# Editing a nanobody against a Flavobacterium response regulator receiver domain

A methionine on one helix of the target, a response regulator receiver domain-containing protein from Flavobacterium, offered a flexible, greasy side chain in an otherwise heavily charged site. All three CDR loops of the starting nanobody touched it. Every structure and binding outcome here was computed, and none was tested by experiment.

Target sequence: MVFYADDDGDDLEVFTDIVSGLGRKVMTFSYGDALISQLKNPPPAAGIIFLDINMPLRSGFDILEEIRAAEHWRDLPVVMLSTSDNPDNVKKCMMLGANFYICKSPNFKKLSQSISRALTINWEVFQPSEKEFFCT

Starting nanobody: DVQLVESGGGVVQPGGSLRLSCVASGYSLRGILVGWYRQAPGKEREKVAHINPRYITDYADSAKGRFTISRDESKNTVYLQMNSLRPEDTAAYYCRAERLSLDEDYWGQGTLVTVSS

A model of the two together, with the target as the first chain:
Amino acid sequence: MVFYADDDGDDLEVFTDIVSGLGRKVMTFSYGDALISQLKNPPPAAGIIFLDINMPLRSGFDILEEIRAAEHWRDLPVVMLSTSDNPDNVKKCMMLGANFYICKSPNFKKLSQSISRALTINWEVFQPSEKEFFCT
Amino acid sequence: DVQLVESGGGVVQPGGSLRLSCVASGYSLRGILVGWYRQAPGKEREKVAHINPRYITDYADSAKGRFTISRDESKNTVYLQMNSLRPEDTAAYYCRAERLSLDEDYWGQGTLVTVSS
């Protein structure tokens, strides 16, 4: 199951369309703590998590930090999906333990390609360099 | 609320080895970025190494191939194994824990490493 947390309803719809079009099941959350609650109460369990950074109450940074603090979730793939291409934000996500960073593209085809790549990577063996971490 | 205590420093000859330890209390190191910094006399503090929650390491060029950072979350401890020590490695070594989600960081008091013949 693919999980995605973002407070932007349009972004949730676009993501759902993309992931469903790739033949994967998706569950979306309008804020980070809803995603955390679902992780604590499977089924469904997450196979991969996508996080927006700017969310109400707790940021994607806060949510990522909580996921990595729990031993049983430490190895869950987490992909940051954000409008920001700020190198400081990208580096911060890498240091917090995200697996990948996608800058949201207004181009649907580019966004779909980036999400598809994240869904096909074998995160058990792929350790990105700083250059490979950021997907344009 | 995070307290960091370094140990393992001392005097060693060139080519020798030391293992530094940093024990945290008041907060679990699981889920946060931890690292080692050093400051030689008359110089600015510089990064030596850090290790993130997924055990991804990053080393300063001066440390690559000689130093190894690791963590043991059951002991709430981070280590720096220093091999092939050189006189230019002489410095006070500081442990740093960074809660990046809150833009907060914590420093230990430091442990002195002296490399001299």

That methionine was Met95, with numbering sequential along each chain and not by an antibody scheme. Edits were made to the nanobody, each time on the current lead, which was initially the starting design.

## Design 1: Glu55 and Val100

With glutamate in place of Tyr55 (CDR2) and valine in place of Leu100 (CDR3), the variant looked like a worse binder than the current lead in the prediction. Tyr55 had rested against the target's Arg74. Leu100 had lain against target Lys92, Met95 and Leu96, its backbone hydrogen-bonded to Lys92. Shorter valine may have underfilled that patch, but no reliable pose emerged to check.

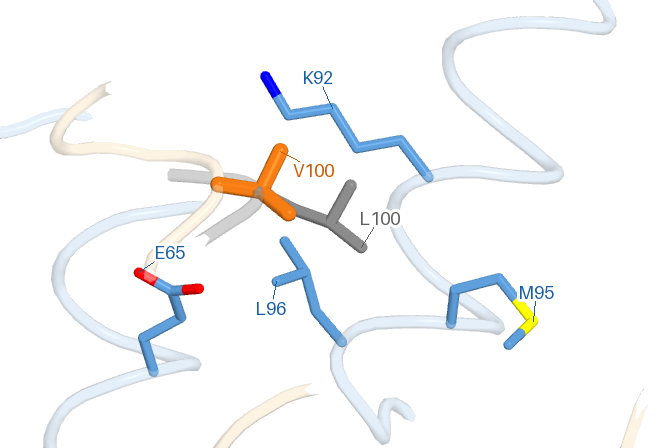
Valine in place of Leu100 near Lys92, Met95 and Leu96, with the old side chain gray, the new one orange and target residues blue. Throughout, dashed lines are the polar contacts of just the one model drawn; the text follows the consensus of the predictions, so the two can differ.

## Design 2: Gln30 and Thr101

The model said that glutamine in place of Arg30 (CDR1) and threonine in place of Ser101 (CDR3) weakened the interface. Gln30 stayed against the target's Ala69 and Glu71, while Thr101 kept serine's hydrogen bond to Glu65 and also reached Leu96. However, the binder's Leu100 and Asp103 lost their hydrogen bond and salt bridge, respectively, to target Lys92. Threonine's extra methyl may have nudged CDR3 aside.

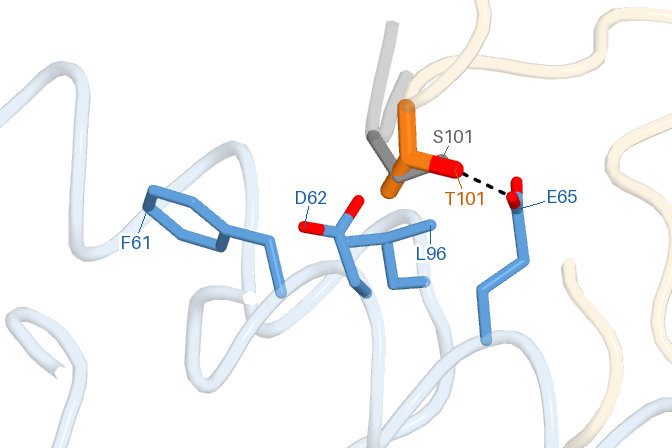
Threonine in place of Ser101, with target Phe61, Asp62, Glu65 and Leu96.

## Design 3: Lys30 and Pro33

All told, a variant with lysine in place of Arg30 and proline in place of Leu33, both in CDR1, was predicted to bind about as well as the current lead. Lys30 retained only the target's Ala69 from arginine's contacts, and binder Ile56 left target Gln127. Proline, nonpolar like leucine, still sat against Met95. The lead was unchanged.

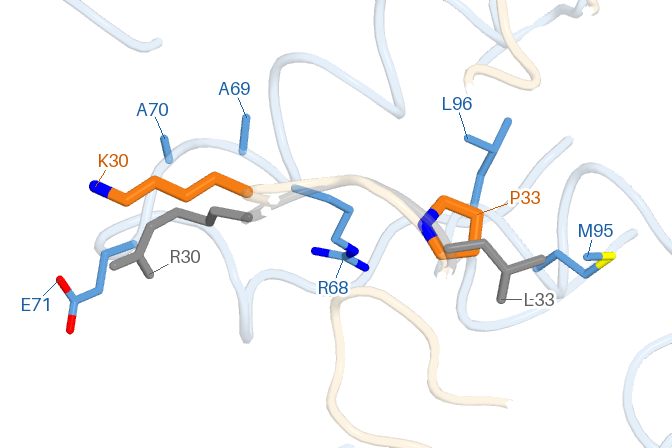
Lysine in place of Arg30 and proline in place of Leu33, near target Ala69, Glu71 and Met95.

## Design 4: Asn31 and Phe102

Given asparagine in place of Gly31 (CDR1) and phenylalanine in place of Leu102 (CDR3), the complex was expected to be far less stable. Gly31 had grazed the target's Glu65, Arg68 and Ala69, and Leu102 had only brushed Asp62. The variant could not be placed with confidence. Possibly position 31 lacked room for a side chain, or an aromatic ring suited the acidic surface poorly.

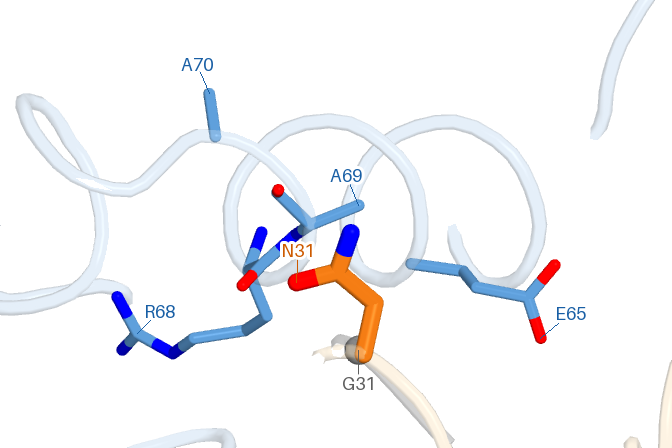
Asparagine in place of Gly31, laid onto the earlier pose near target Glu65, Arg68 and Ala69.

## Design 5: Ser99 and Tyr101

With serine in place of Arg99 and tyrosine in place of Ser101, both in CDR3, the modeled target was engaged far worse. Arg99 had formed a salt bridge with the target's Glu65, and Ser101 had hydrogen-bonded to it while nestling against Phe61 and Asp62. No dependable pose remained. Lost charge pairing and added bulk were both plausible causes.

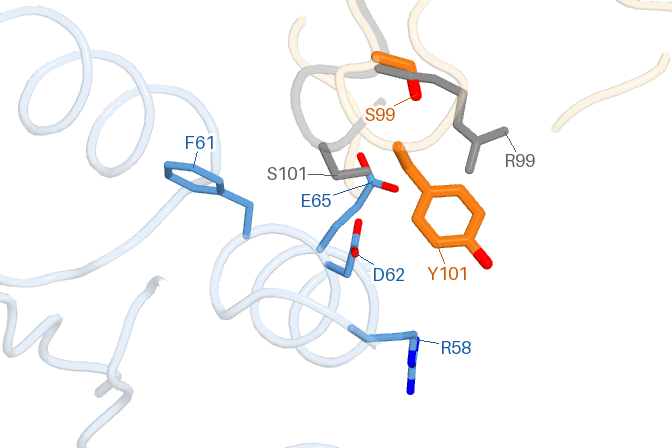
Tyrosine in place of Ser101 and serine in place of Arg99, laid onto the earlier pose near target Phe61, Asp62 and Glu65.

## Design 6: Lys55 and Leu99

Lysine in place of Tyr55 and leucine in place of Arg99 gave what looked, computationally, like a much worse binder. Its position on the target was uncertain. Lysine brought positive charge to a position facing target Arg74, and leucine could not form the salt bridge to Glu65. Both removals of Arg99 had now fared badly, suggesting that this bridge mattered.

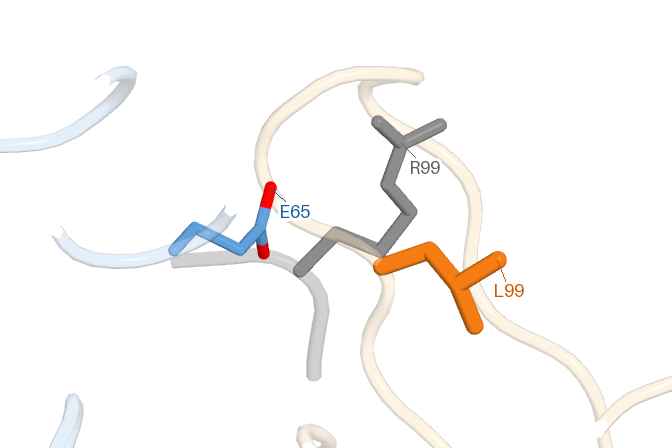
Leucine in place of Arg99, beside target Glu65.

## Design 7: Ala101 and Lys102

According to the model, alanine in place of Ser101 and lysine in place of Leu102 strengthened the interface. Ala101 gave up the hydrogen bond to the target's Glu65 but still fitted against it, Phe61 and Asp62. Lys102 turned a glancing contact with Asp62 into a salt bridge, the likeliest source of the gain, although binder Ile56 lost touch with Gln127. This design became the current lead.

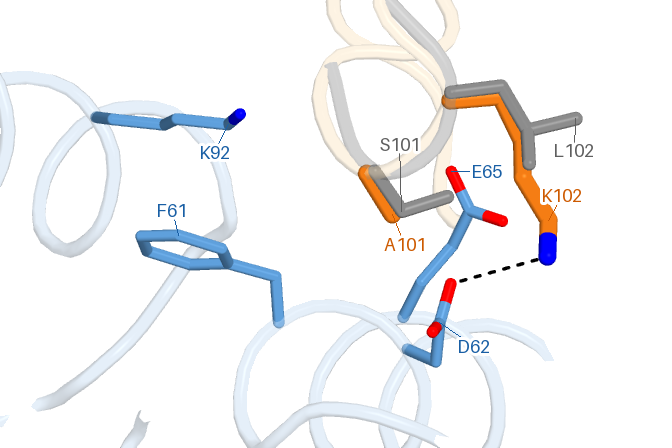
Alanine in place of Ser101 and lysine in place of Leu102, near target Phe61, Asp62 and Glu65.

## Design 8: Phe100 and Ser101

Overall, the variant with phenylalanine in place of Leu100 and serine in place of Ala101 was predicted to bind far more weakly. It found no convincing pose. Serine had been accommodated in the starting design, so suspicion fell on phenylalanine, whose rigid ring may not have fitted leucine's spot against target Lys92, Met95 and Leu96.

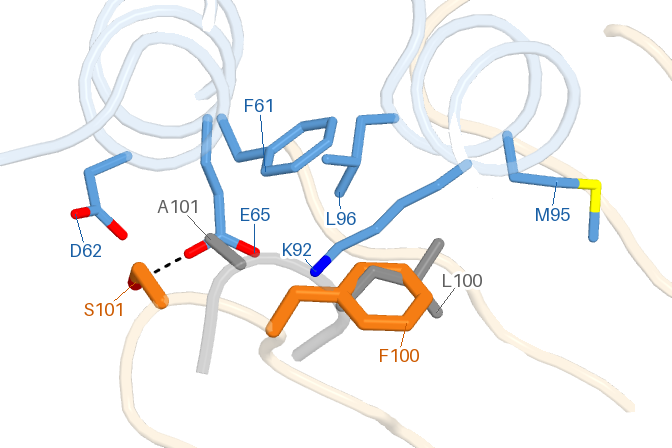
Phenylalanine in place of Leu100 and serine in place of Ala101, near target Phe61, Glu65, Met95 and Leu96.

## Design 9: Asn27 and Leu55

With asparagine in place of Tyr27 (CDR1) and leucine in place of Tyr55, the complex was expected to be about as stable as before. Tyr27 had only skimmed the target's Glu65, while Tyr55 had leaned on Arg74. Neither replacement made a lasting contact, so both rings appeared dispensable. The edits were not kept.

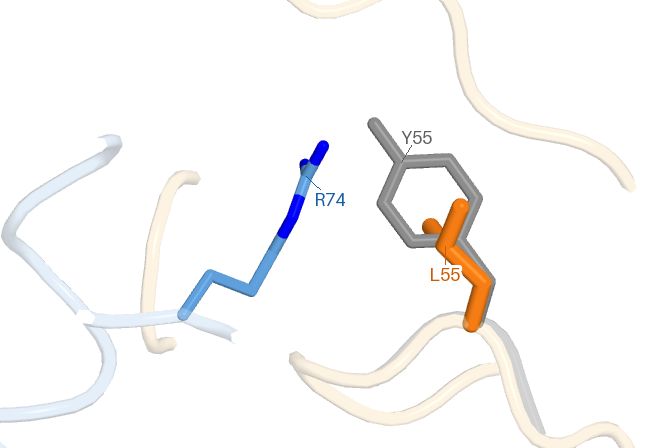
Leucine in place of Tyr55, near target Arg74.

## Design 10: Lys30 and Ser33

With lysine in place of Arg30 and serine in place of Leu33, predicted engagement of the target was much poorer. Lys30 touched only target Ala69, losing a salt bridge that arginine made to Glu71 in this lead. Ser33 traded packing on Met95 for a hydrogen bond to its backbone, and the binder's framework Lys47 came near the like-charged target Lys91. Lys30 had been tolerated alongside proline on an earlier lead, so losing nonpolar cover on Met95 seemed the likelier cause.

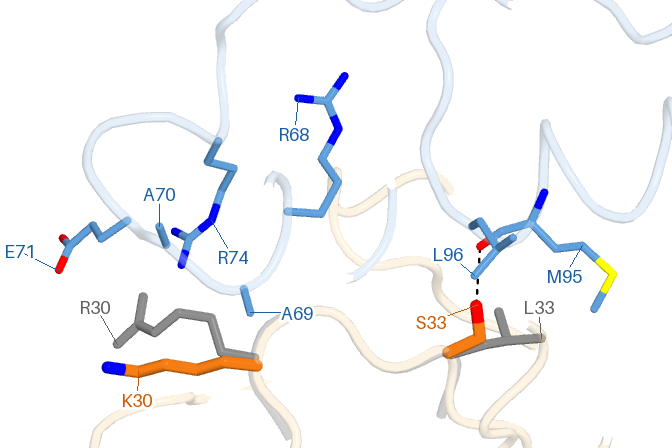
Lysine in place of Arg30 and serine in place of Leu33, near target Ala69, Glu71 and Met95.

## Design 11: Leu31 and Asn102

The variant with leucine in place of Gly31 and asparagine in place of Lys102 looked like a far worse binder in the model. No trustworthy pose was found. Neutral asparagine could not replace the salt bridge to target Asp62, and leucine may have crowded the surface around Arg68 and Ala69 that glycine had grazed.

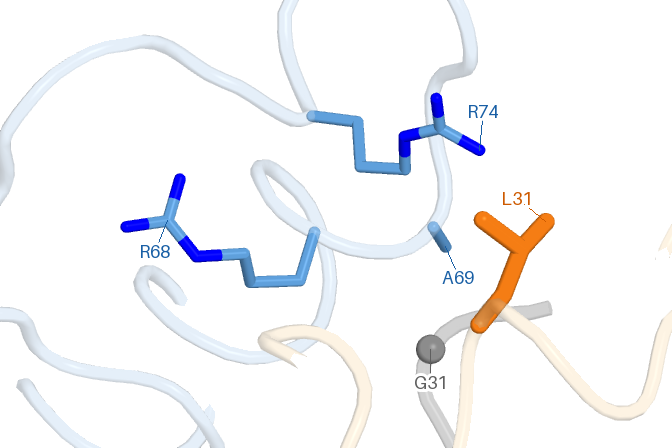
Leucine in place of Gly31, near target Arg68, Ala69 and Arg74.

## Design 12: Thr28 and Arg55

The model said that threonine in place of Ser28 (CDR1) and arginine in place of Tyr55 strengthened the interface. Thr28 lightly touched the target's Ala69, where serine had made no lasting contact. Arg55 exchanged tyrosine's packing on Arg74 for a normally unfavorable meeting of like charges. The contacts did not explain the gain, but both edits passed into the current lead.

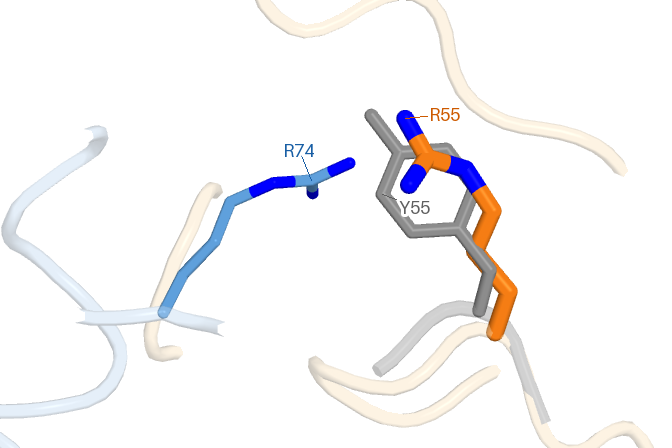
Arginine in place of Tyr55, near target Arg74.

## Design 13: Ser52 and Tyr100

All told, serine in place of Asn52 (CDR2) and tyrosine in place of Leu100 gave far weaker predicted binding. Asn52 had hydrogen-bonded to the backbone of target Met94 and pressed against Met95, so both edits altered residues touching that methionine. The resulting pose was unreliable. Serine may have been too short, or tyrosine too large.

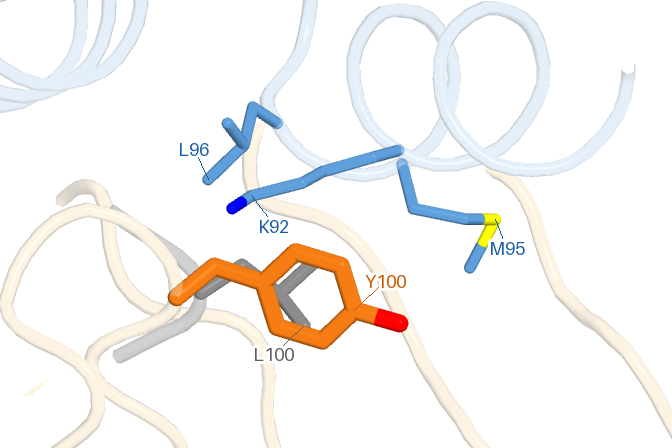
Tyrosine in place of Leu100, with target Lys92, Met95 and Leu96.

## Design 14: Thr55 and Asp100

Once the binder carried threonine in place of Arg55 and aspartate in place of Leu100, the complex was expected to be much less stable. It yielded no credible pose. Threonine removed a like-charge pairing with target Arg74, but aspartate put a charge where leucine had covered nonpolar Met95 and Leu96, probably the costlier edit.

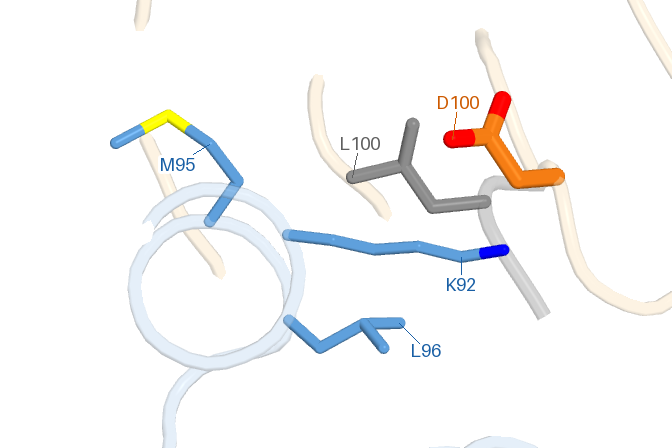
Aspartate in place of Leu100, laid onto the earlier pose beside target Lys92, Met95 and Leu96.

## Design 15: Ile29 and Leu32

With isoleucine in place of Leu29 and leucine in place of Ile32, both in CDR1, the target was predicted to be engaged better than by the current lead. Neither position held a steady target contact before or after, and the only new proximity was between binder Arg30 and the like-charged target Arg74. Contacts offered no explanation, though altered branching may have adjusted the loop's shape. This design became the current lead.

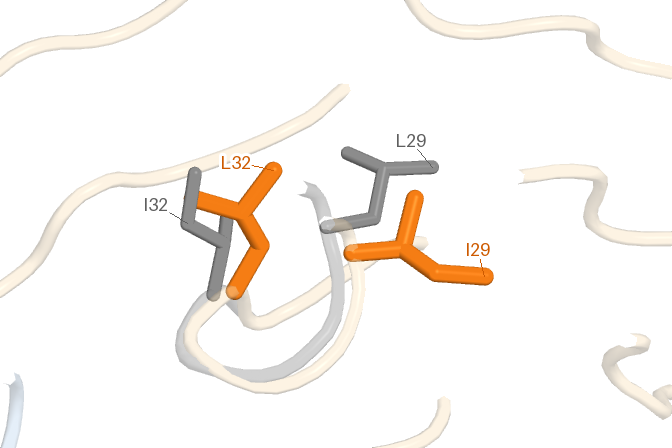
Isoleucine in place of Leu29 and leucine in place of Ile32, with no target residue close enough to draw.

## Design 16: Glu55 and Trp103

Glutamate in place of Arg55 and tryptophan in place of Asp103 (CDR3) made what looked like a far worse binder in the prediction. Glu55 gained a salt bridge with the target's Arg74, but binder Pro53 lost its backbone hydrogen bond to that residue. Trp103 merely rested against Lys92, where aspartate had formed a salt bridge. The new charge pair apparently could not offset these losses.

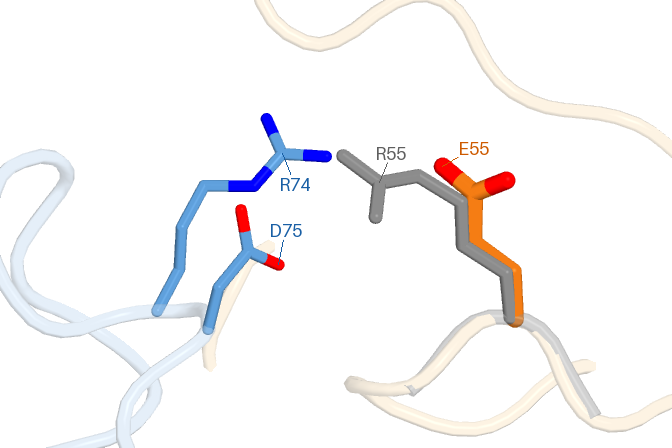
Glutamate in place of Arg55, near target Arg74 and Asp75.

## Design 17: Phe27 and Pro102

In the model, phenylalanine in place of Tyr27 and proline in place of Lys102 greatly weakened the interface. No pose was well supported. Tyr27 had only brushed target Glu65 and Ala69, and had been replaced before without evident cost. Proline was the stronger suspect, since it could not pair with Asp62 and would constrain the CDR3 backbone.

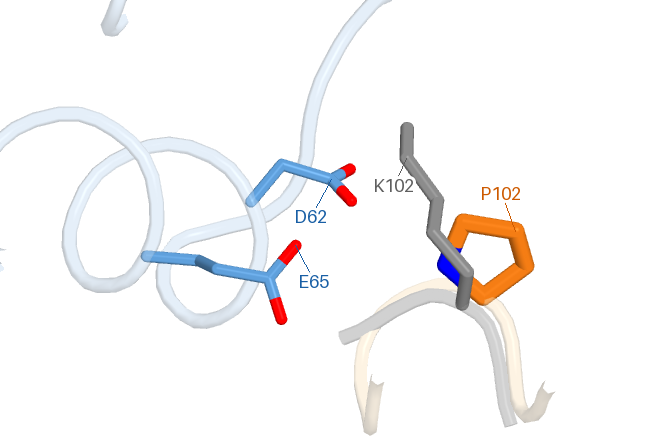
Proline in place of Lys102, near target Asp62 and Glu65.

## Design 18: Ser52 and Tyr101

On balance, the variant with serine in place of Asn52 and tyrosine in place of Ala101 was predicted to bind much more weakly. It could not be positioned reliably. Serine may have fallen short of the target's Met94 backbone, and tyrosine may have overfilled alanine's space against Phe61, Asp62 and Glu65. Each had also appeared in an earlier poor design, but never alone.

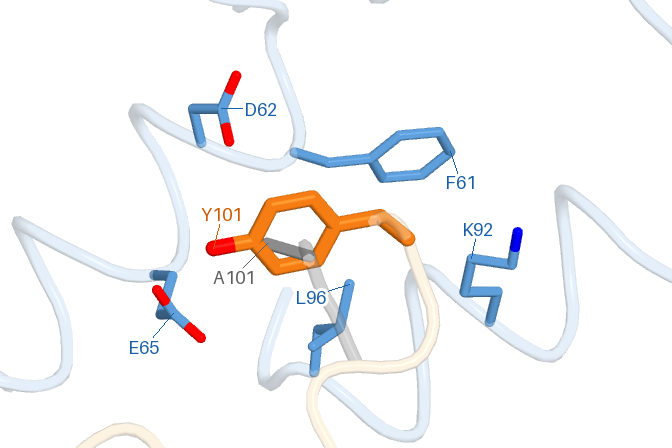
Tyrosine in place of Ala101, near target Phe61, Asp62 and Glu65.

## The final nanobody

Design 15 was the best overall, with a confidently modeled interface and far better predicted binding than the start. It carried Thr28, Ile29, Leu32, Arg55, Ala101 and Lys102.

Final sequence: DVQLVESGGGVVQPGGSLRLSCVASGYTIRGLLVGWYRQAPGKEREKVAHINPRRITDYADSAKGRFTISRDESKNTVYLQMNSLRPEDTAAYYCRAERLAKDEDYWGQGTLVTVSS

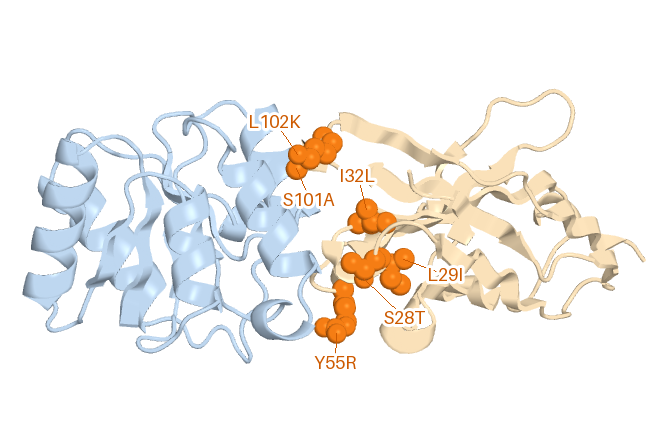
The final complex, with the target pale blue, the binder pale orange and side chains differing from the start as orange spheres.

## What the target wanted

Because edits came in pairs, preferences at single positions remained inferences. The predictions favored nonpolar cover for the target's Met95 and Leu96, supplied by binder Leu100 and, on Met95, by leucine or proline at 33. Beside them, Asn52 bonded to the Met94 backbone. They also favored three CDR3 salt bridges, from binder Arg99 to Glu65, Lys102 to Asp62 and Asp103 to Lys92, along with small residues at binder positions 31 and 101, best glycine and alanine.

The predictions argued against removing those charges, replacing Leu100, shortening Asn52, putting serine at 33 or adding bulk at 31 or 101. Near the target's Arg74, simple charge matching was a poor guide: arginine at binder position 55 belonged to the best design, while both designs with glutamate there were predicted to bind worse.